Client: The target is a DUF4351 domain-containing protein from Actinomycetes, possibly just one domain of it.

Target sequence: MAVDTSFFTSPLSEEIRDEGRTEGRTEGRASDVLRLLDRRGIPLSEADRERVTSCKDLDTLTRWFDRAITASSAAEVFLDGGPSGG

Starting minibinder sequence: SVEEIKKEFSFKAEKIKNSGEISPEMLIDFLDFSADMILDNPGLTEEERKELEDYRMELIFDLVDVYLKQRQ

The predicted pose of the binder on its target:
Amino acid sequence: MAVDTSFFTSPLSEEIRDEGRTEGRTEGRASDVLRLLDRRGIPLSEADRERVTSCKDLDTLTRWFDRAITASSAAEVFLDGGPSGG
Amino acid sequence: SVEEIKKEFSFKAEKIKNSGEISPEMLIDFLDFSADMILDNPGLTEEERKELEDYRMELIFDLVDVYLKQRQ
């Protein structure tokens, strides 16, 4: 099975570079979340860690970072909102 | 250079710390500012990138600490 190296693309515009910056920022934010939680002594399972590193939604990662600032546990970071009754 | 980038990080972080009241928006702005500066310098070696990443994270931890103390 040949790898699709014939899908060779040349740079088209600054839009391609701009998309790379967004992906880099997303990966960096994921790393920031993990490092902040580790610094704060909040244990993460391997599943939790993979959840962060595989996330490609910058808004979600930003929310997790914000929660990581004050969270006491991984559940508080990743839980979908805590109290369901609001 | 690495040192120039570190100075930029430090100046930005000090301005935030000295603003009197840190907000979550300022923390996110610093995350974006520092990450972009590293991303916009593709000539950095892997060791230089790690050094800057460690330095920026130290500053981020310090800003978070100050932010949390303001909330007490």
């Amino acid at each position: 099975m040949a790898v699709d190296t014939s899908f060779f693309t040349s740079p088209l515009s600054e839009e391609i570079r701009d998309e790379g910056r967004t992906e880099g920022r997303t990966e960096g934010r994921a790393s920031d979340v993990l490092r902040l939680l580790d610094r704060r002594g909040i244990p993460l399972s391997e599943a939790d860690r993979e959840r962060v590193t595989s996330c490609k939604d910058l808004d979600t990662l930003t929310r997790w970072f914000d929660r990581a600032i004050t969270a006491s546990s991984a559940a508080e970071v990743f839980l979908d909102g805590g109290p369901s009754g609001g | 250079s690495v040192e120039e980038i570190k100075k930029e990080f430090s100046f930005k972080a000090e301005k935030i710390k000295n603003s009197g009241e840190i907000s979550p928006e300022m923390l996110i702005d610093f995350l974006d500012f520092s990450a972009d500066m590293i991303l916009d310098n593709p000539g950095l070696t892997e060791e230089e990138r790690k050094e800057l990443e460690d330095y920026r994270m130290e500053l981020i931890f310090d800003l978070v600490d100050v932010y949390l103390k303001q909330r007490q």

Consultant: All the structures and binding outcomes here are computer predictions, not measurements.

Client: With the starting binder as the template, what does Leu39Asn do?

Consultant: It is expected to leave affinity about the same. Leu39, on the binder's second helix, rests against target Gly24 and Arg25, while the polar asparagine makes no lasting contact. That packing seems to contribute little, and the template stays.

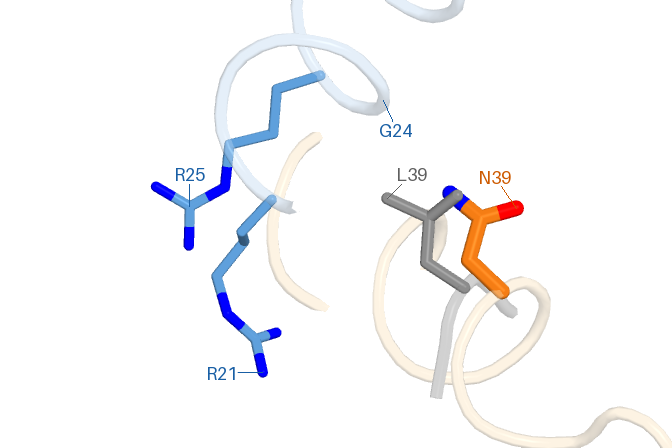
Binder mutation Leu39Asn, with the old side chain in gray, the new one in orange and target Arg21, Gly24 and Arg25 in blue. Only one of the repeated predictions is pictured each time, with dashes for its possible hydrogen bonds; the text goes by what most predictions agree on, which may be fewer bonds.

Client: What about Leu39Ile/Ile60Pro?

Consultant: This mutant is expected to reduce affinity, so it is set aside. Ile39 meets target Arg21 instead of Gly24 and Arg25, and Pro60 loses isoleucine's faint contact with target Phe65. Elsewhere, binder Pro24 settles against target Ile69, and binder Glu53 leaves the vicinity of target Asp32. Proline lacks the backbone amide hydrogen that a helix uses, so it may disturb the third helix, though the pair does not isolate that effect.

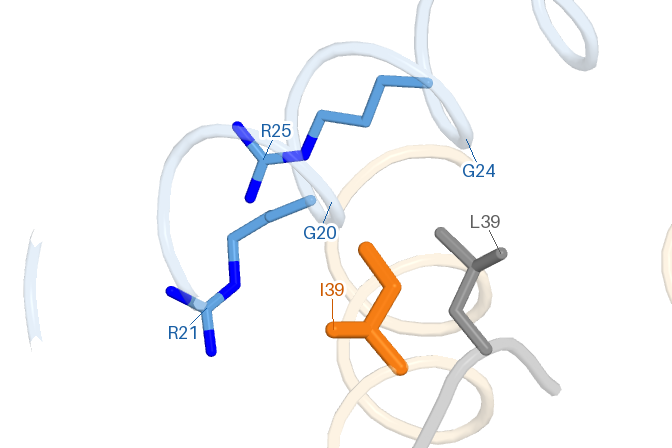
Binder mutation Leu39Ile beside target Gly20, Arg21, Gly24 and Arg25.

Client: How does Asp40Lys/Phe61Asp fare?

Consultant: Reduced affinity is expected, and the template stays. Lys40 gives up the aspartate's salt bridge to target Arg21. On the third helix, the ring of binder Phe61 lies against target Arg35, Leu36 and Arg39, whereas Asp61 reaches only Arg39. Arginines have long carbon stems as well as charged tips, so this patch may suit a ring better than a small acid. Either mutation could contribute to the loss.

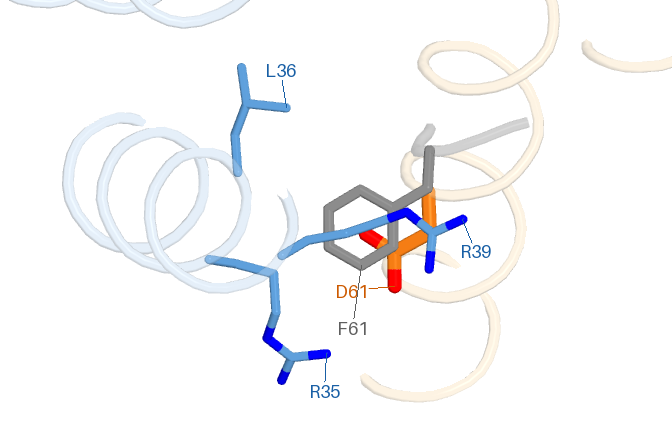
Binder mutation Phe61Asp with target Arg35, Leu36 and Arg39.

Client: And Asp40Leu alone?

Consultant: Predicted affinity is essentially unchanged, so Asp40 remains. The salt bridge to target Arg21 gives way to a glancing contact from leucine. The bridge therefore looks dispensable, which points toward Phe61Asp in the previous mutant, although a lysine near arginine could carry its own penalty.

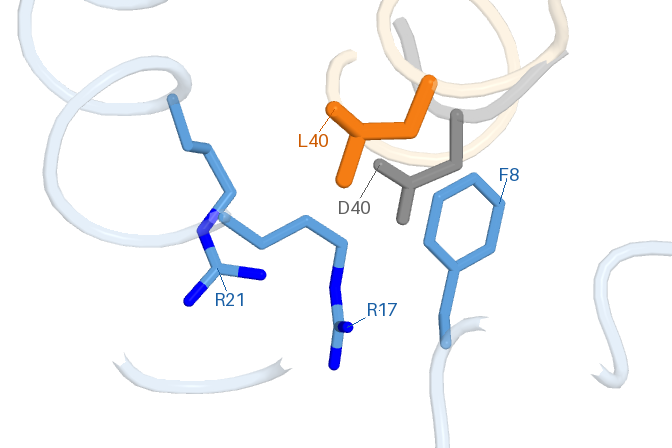
Binder mutation Asp40Leu, with the old binder laid onto the new pose, near target Phe8, Arg17 and Arg21.

Client: What happens with Asp36Gln/Val64Trp?

Consultant: It is expected to reduce affinity greatly and is not kept. In the template, Asp36 forms a salt bridge with target Arg25, and Val64 sits against target Ile69. The mutant cannot be placed reliably on the target, so there are no new contacts to interpret. Losing the charge pair and crowding the interface with tryptophan are both plausible causes.

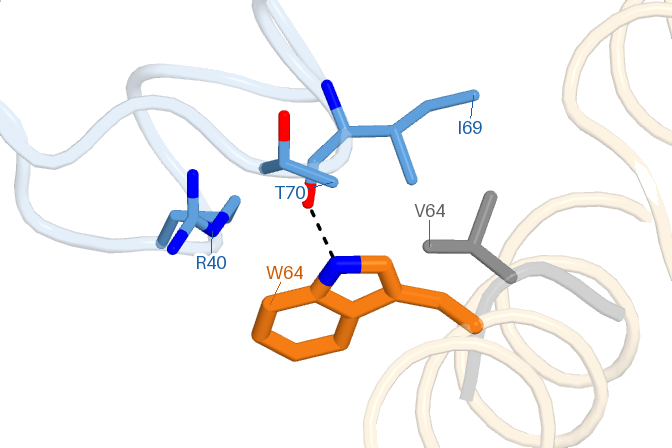
Binder mutation Val64Trp with target Arg40, Ile69 and Thr70.

Client: What does Asp40Glu do?

Consultant: No real change in affinity is expected. Glutamate keeps the negative charge on a longer side chain, yet it does not hold the salt bridge to target Arg21. Again that bridge appears to matter little, and the template is unchanged.

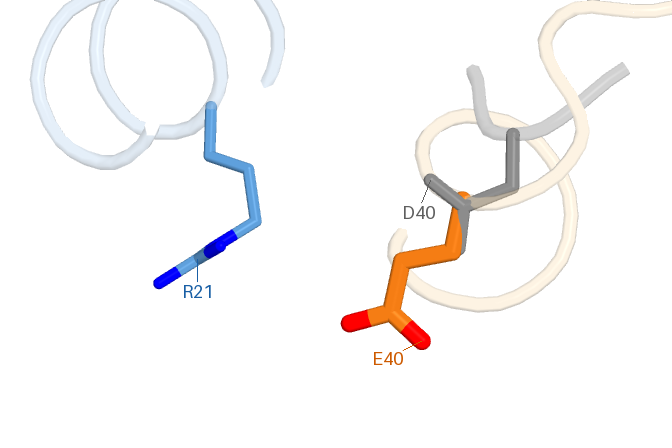
Binder mutation Asp40Glu near target Arg21.

Client: How about Ile60Met?

Consultant: This mutation is expected to enhance affinity. Ile60 only grazes target Phe65, while methionine lies properly against the ring. Its longer, unbranched side chain probably supplies the reach, and sulfur tends to interact well with aromatic rings. This mutant becomes the template.

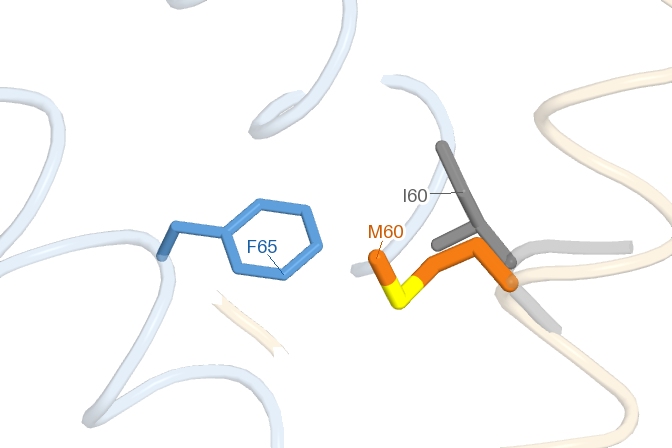
Binder mutation Ile60Met beside target Phe65.

Client: On that template, what does Phe61Trp do?

Consultant: A large reduction in affinity is expected, so Phe61 stays. Tryptophan meets the same target residues, Arg35, Leu36 and Arg39, but contacts shift along the second helix. Binder Leu31 loses target Arg29, and binder Leu39 loses target Gly24 and Arg25. Meanwhile binder Pro24 meets target Asp66, and binder Asp32 pairs with target Arg25. The larger ring may nudge the whole binder into a poorer fit.

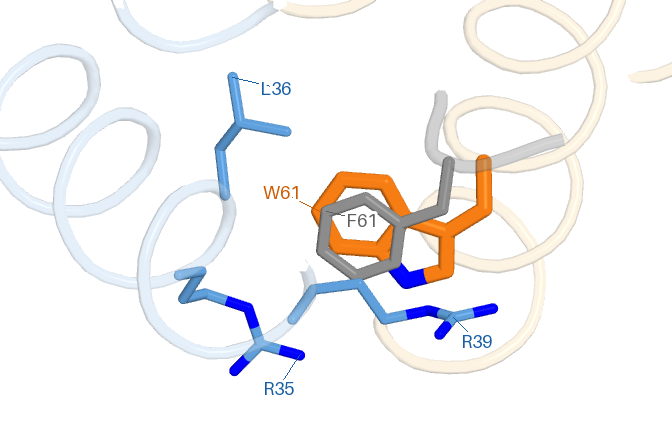
Binder mutation Phe61Trp with target Arg35, Leu36 and Arg39.

Client: And Leu31Ala?

Consultant: It is expected to reduce affinity. Leu31 reaches from the second helix to target Arg29, Asp32 and Phe65, whereas alanine merely brushes Arg29 and Asp32. Binder Leu39 also loses target Arg25, and binder Val64 loses target Ile69. Bulk at position 31 seems to help seat both helices, and the template keeps leucine.

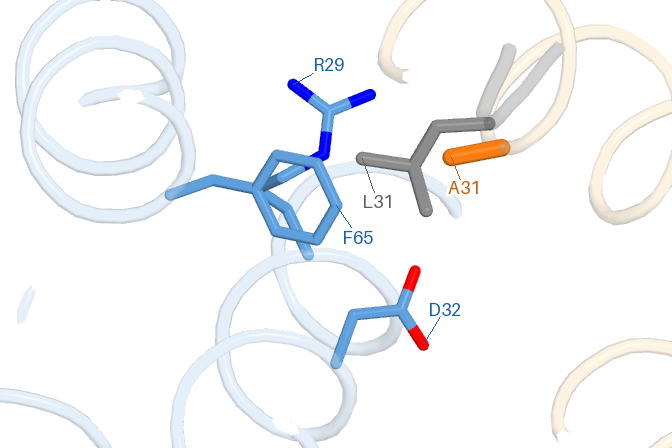
Binder mutation Leu31Ala with target Arg29, Asp32 and Phe65.

Client: What comes of Asp36Asn/Met60Leu?

Consultant: Affinity is expected to fall, so neither mutation is kept. Neutral Asn36 trades the salt bridge with target Arg25 for a marginal contact. Leu60 still lies against target Phe65, though binder Val64 loses target Ile69. The missing charge is a reasonable suspect, but leucine's branched shape could also matter.

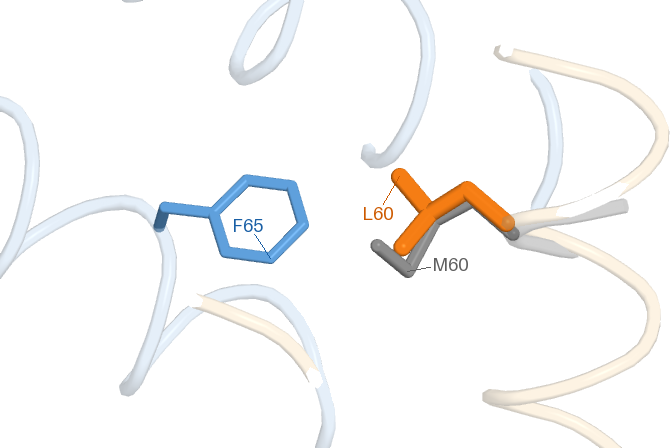
Binder mutation Met60Leu beside target Phe65.

Client: What about Glu21Lys/Leu39Ile?

Consultant: Expected affinity holds about level, and the template stays. Binder position 21 is in a loop and does not engage the target with either charge. Ile39 touches target Arg21 and Arg25 in place of Gly24 and Arg25, and binder Asp32 gains a salt bridge to target Arg25. Since isoleucine seems tolerated here, proline becomes the likelier culprit in Leu39Ile/Ile60Pro.

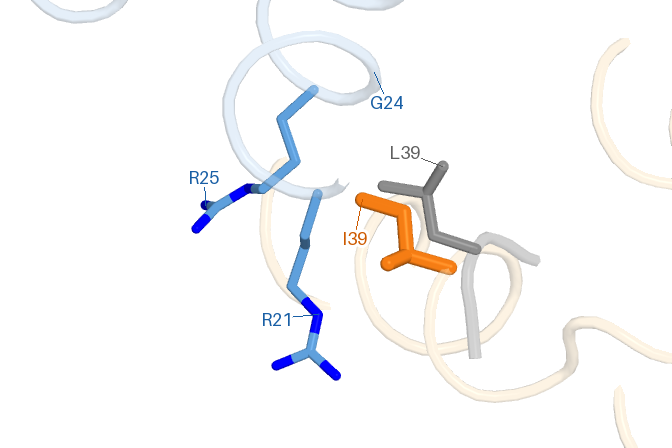
Binder mutation Leu39Ile with target Arg21, Gly24 and Arg25.

Client: How does Pro24Gln/Ala35Gln fare?

Consultant: Together these mutations are expected to enhance affinity, and both enter the template. Pro24, early in the second helix, only skims target Asp66, while Gln24 hydrogen bonds to its side chain and backbone. Farther along, Ala35 has no stable partner, but Gln35 lies along target Arg25 and hydrogen bonds to that residue's backbone and to target Arg29. Glutamine's length and amide tip seem to bring polar groups within reach, although the gain cannot be assigned to either position alone.

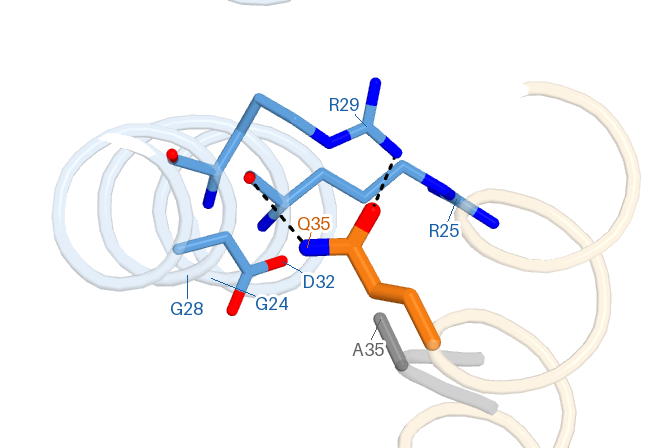
Binder mutation Ala35Gln among target Gly24, Arg25, Gly28, Arg29 and Asp32.

Client: What does Gln24Thr/Glu58Lys do?

Consultant: It is expected to make little difference to affinity and is not carried forward. Thr24 keeps a hydrogen bond to target Asp66, loses the one to its backbone and adds contact with target Ile69, perhaps an even trade. On the third helix, Lys58 loses only the glutamate's slight contact with target Arg39.

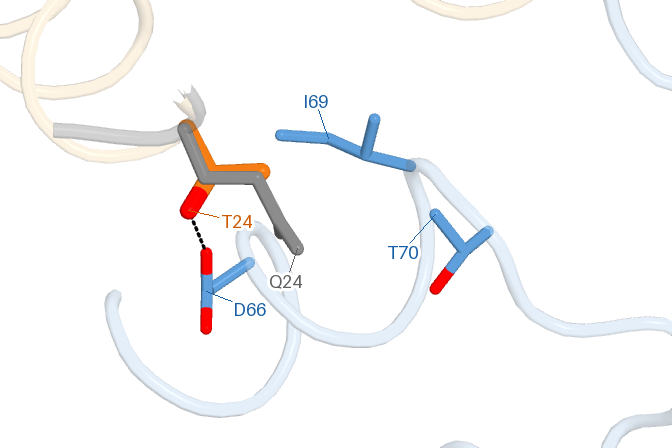
Binder mutation Gln24Thr with target Asp66, Ile69 and Thr70.

Client: And Glu4Ile/Gln24Lys?

Consultant: Enhanced affinity is expected, making this mutant the template. Lys24 keeps the hydrogen bond to the backbone of target Asp66 and forms a salt bridge with its side chain. It also lies against target Asp66, Ile69 and Thr70, and hydrogen bonds to Thr70. A long carbon stem with a positive tip suits this partly greasy, partly acidic patch. Binder position 4, on the first helix, has no steady partner on the target before or after, so Lys24 is the likelier cause, though no mutant isolates it.

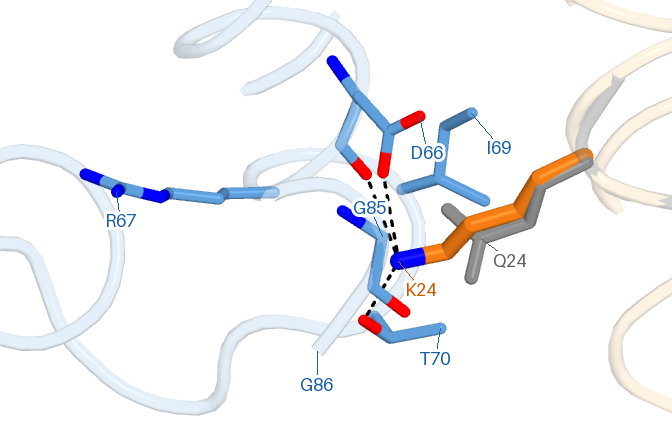
Binder mutation Gln24Lys with target Asp66, Arg67, Ile69 and Thr70.

Client: What happens with Leu31Arg/Glu53Gln?

Consultant: Predicted affinity is about the same, so the template stands. Arg31 preserves leucine's contacts with target Arg29, Asp32 and Phe65 and adds packing and a hydrogen bond with target Thr62, but it puts a positive charge near Arg29. Gln53 removes the glutamate's like-charge pairing with target Asp32 and just brushes target Arg35. Binder Gln35 also shifts from target Arg25 and Arg29 to Gly28 and Asp32. Gains and costs may cancel, with arginine's stem standing in for leucine.

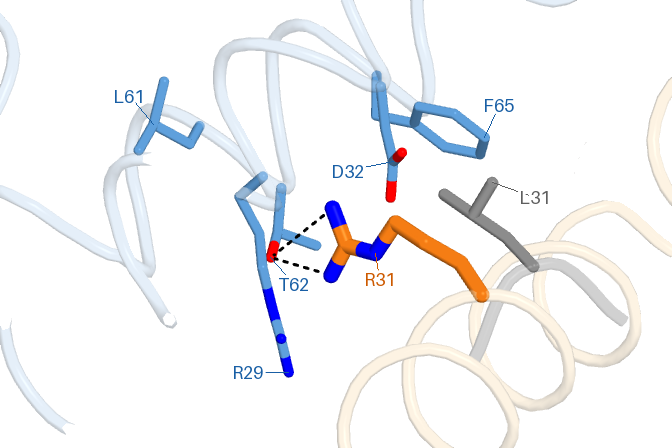
Binder mutation Leu31Arg among target Arg29, Asp32, Leu61, Thr62 and Phe65.

Client: What about Leu31Gly?

Consultant: That is expected to reduce affinity, and Leu31 stays. With no side chain, glycine loses the contacts with target Arg29, Asp32 and Phe65. Binder Ile28 also parts from target Asp66, and binder Gln35 from target Arg25, although binder Asp32 now touches that arginine. Taken with alanine and arginine, this suggests that position 31 needs a side chain long enough to fill the space. Glycine may also loosen the helix.

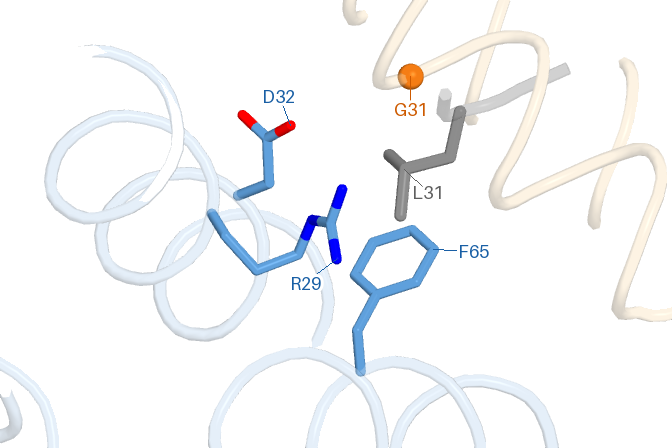
Binder mutation Leu31Gly with target Arg29, Asp32 and Phe65.

Client: Which design is best overall?

Consultant: The current template, which carries Glu4Ile/Pro24Lys/Ala35Gln/Ile60Met relative to the start. Together these mutations are expected to enhance affinity greatly, and the interface is predicted with confidence.

Final sequence: SVEIIKKEFSFKAEKIKNSGEISKEMLIDFLDFSQDMILDNPGLTEEERKELEDYRMELMFDLVDVYLKQRQ

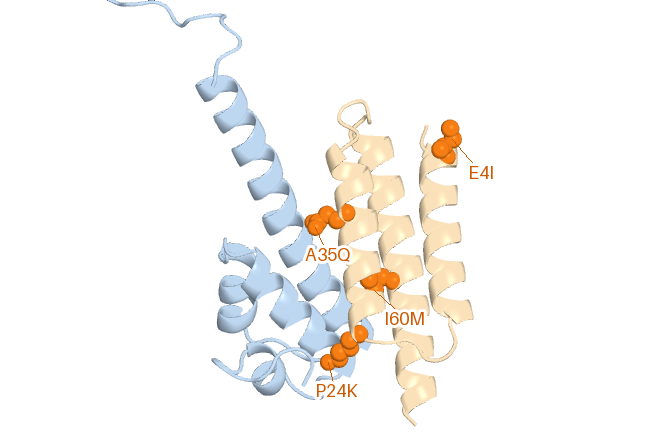
The final complex, with the target in pale blue, the binder in pale orange and the side chains that differ from the start as orange spheres.

Client: So what does this target want from a binder?

Consultant: The predictions favor a pair of helices that lay well-sized nonpolar side chains on target Leu36, Phe65 and Ile69 and the nearby arginine stems. On the binder, that means leucine or a similarly substantial residue at 31, methionine at 60 and phenylalanine at 61. Binder Leu27, Ile28, Met57, Val64 and Tyr67 complete the modelled packing, though none is varied alone.

Around that core, they favor polar side chains that reach a partner: binder Lys24 for target Asp66 and Thr70, binder Gln35 for target Arg25 and Arg29, and probably binder Asp36 for target Arg25. The evidence for each comes from paired mutations. Binder Asp32, Asp54, Arg56 and Asp65 form modelled salt bridges with target Arg29, Arg35, Asp32 and Arg39 respectively, but their worth is untested, and the tolerance at binder positions 39 and 40 shows that a visible contact need not matter.

The predictions disfavor shrinking binder position 31 to alanine or glycine, or enlarging 61 to tryptophan. Less certainly, because these come in pairs, they also argue against proline at 60, aspartate at 61, tryptophan at 64 and removing the negative charge at 36.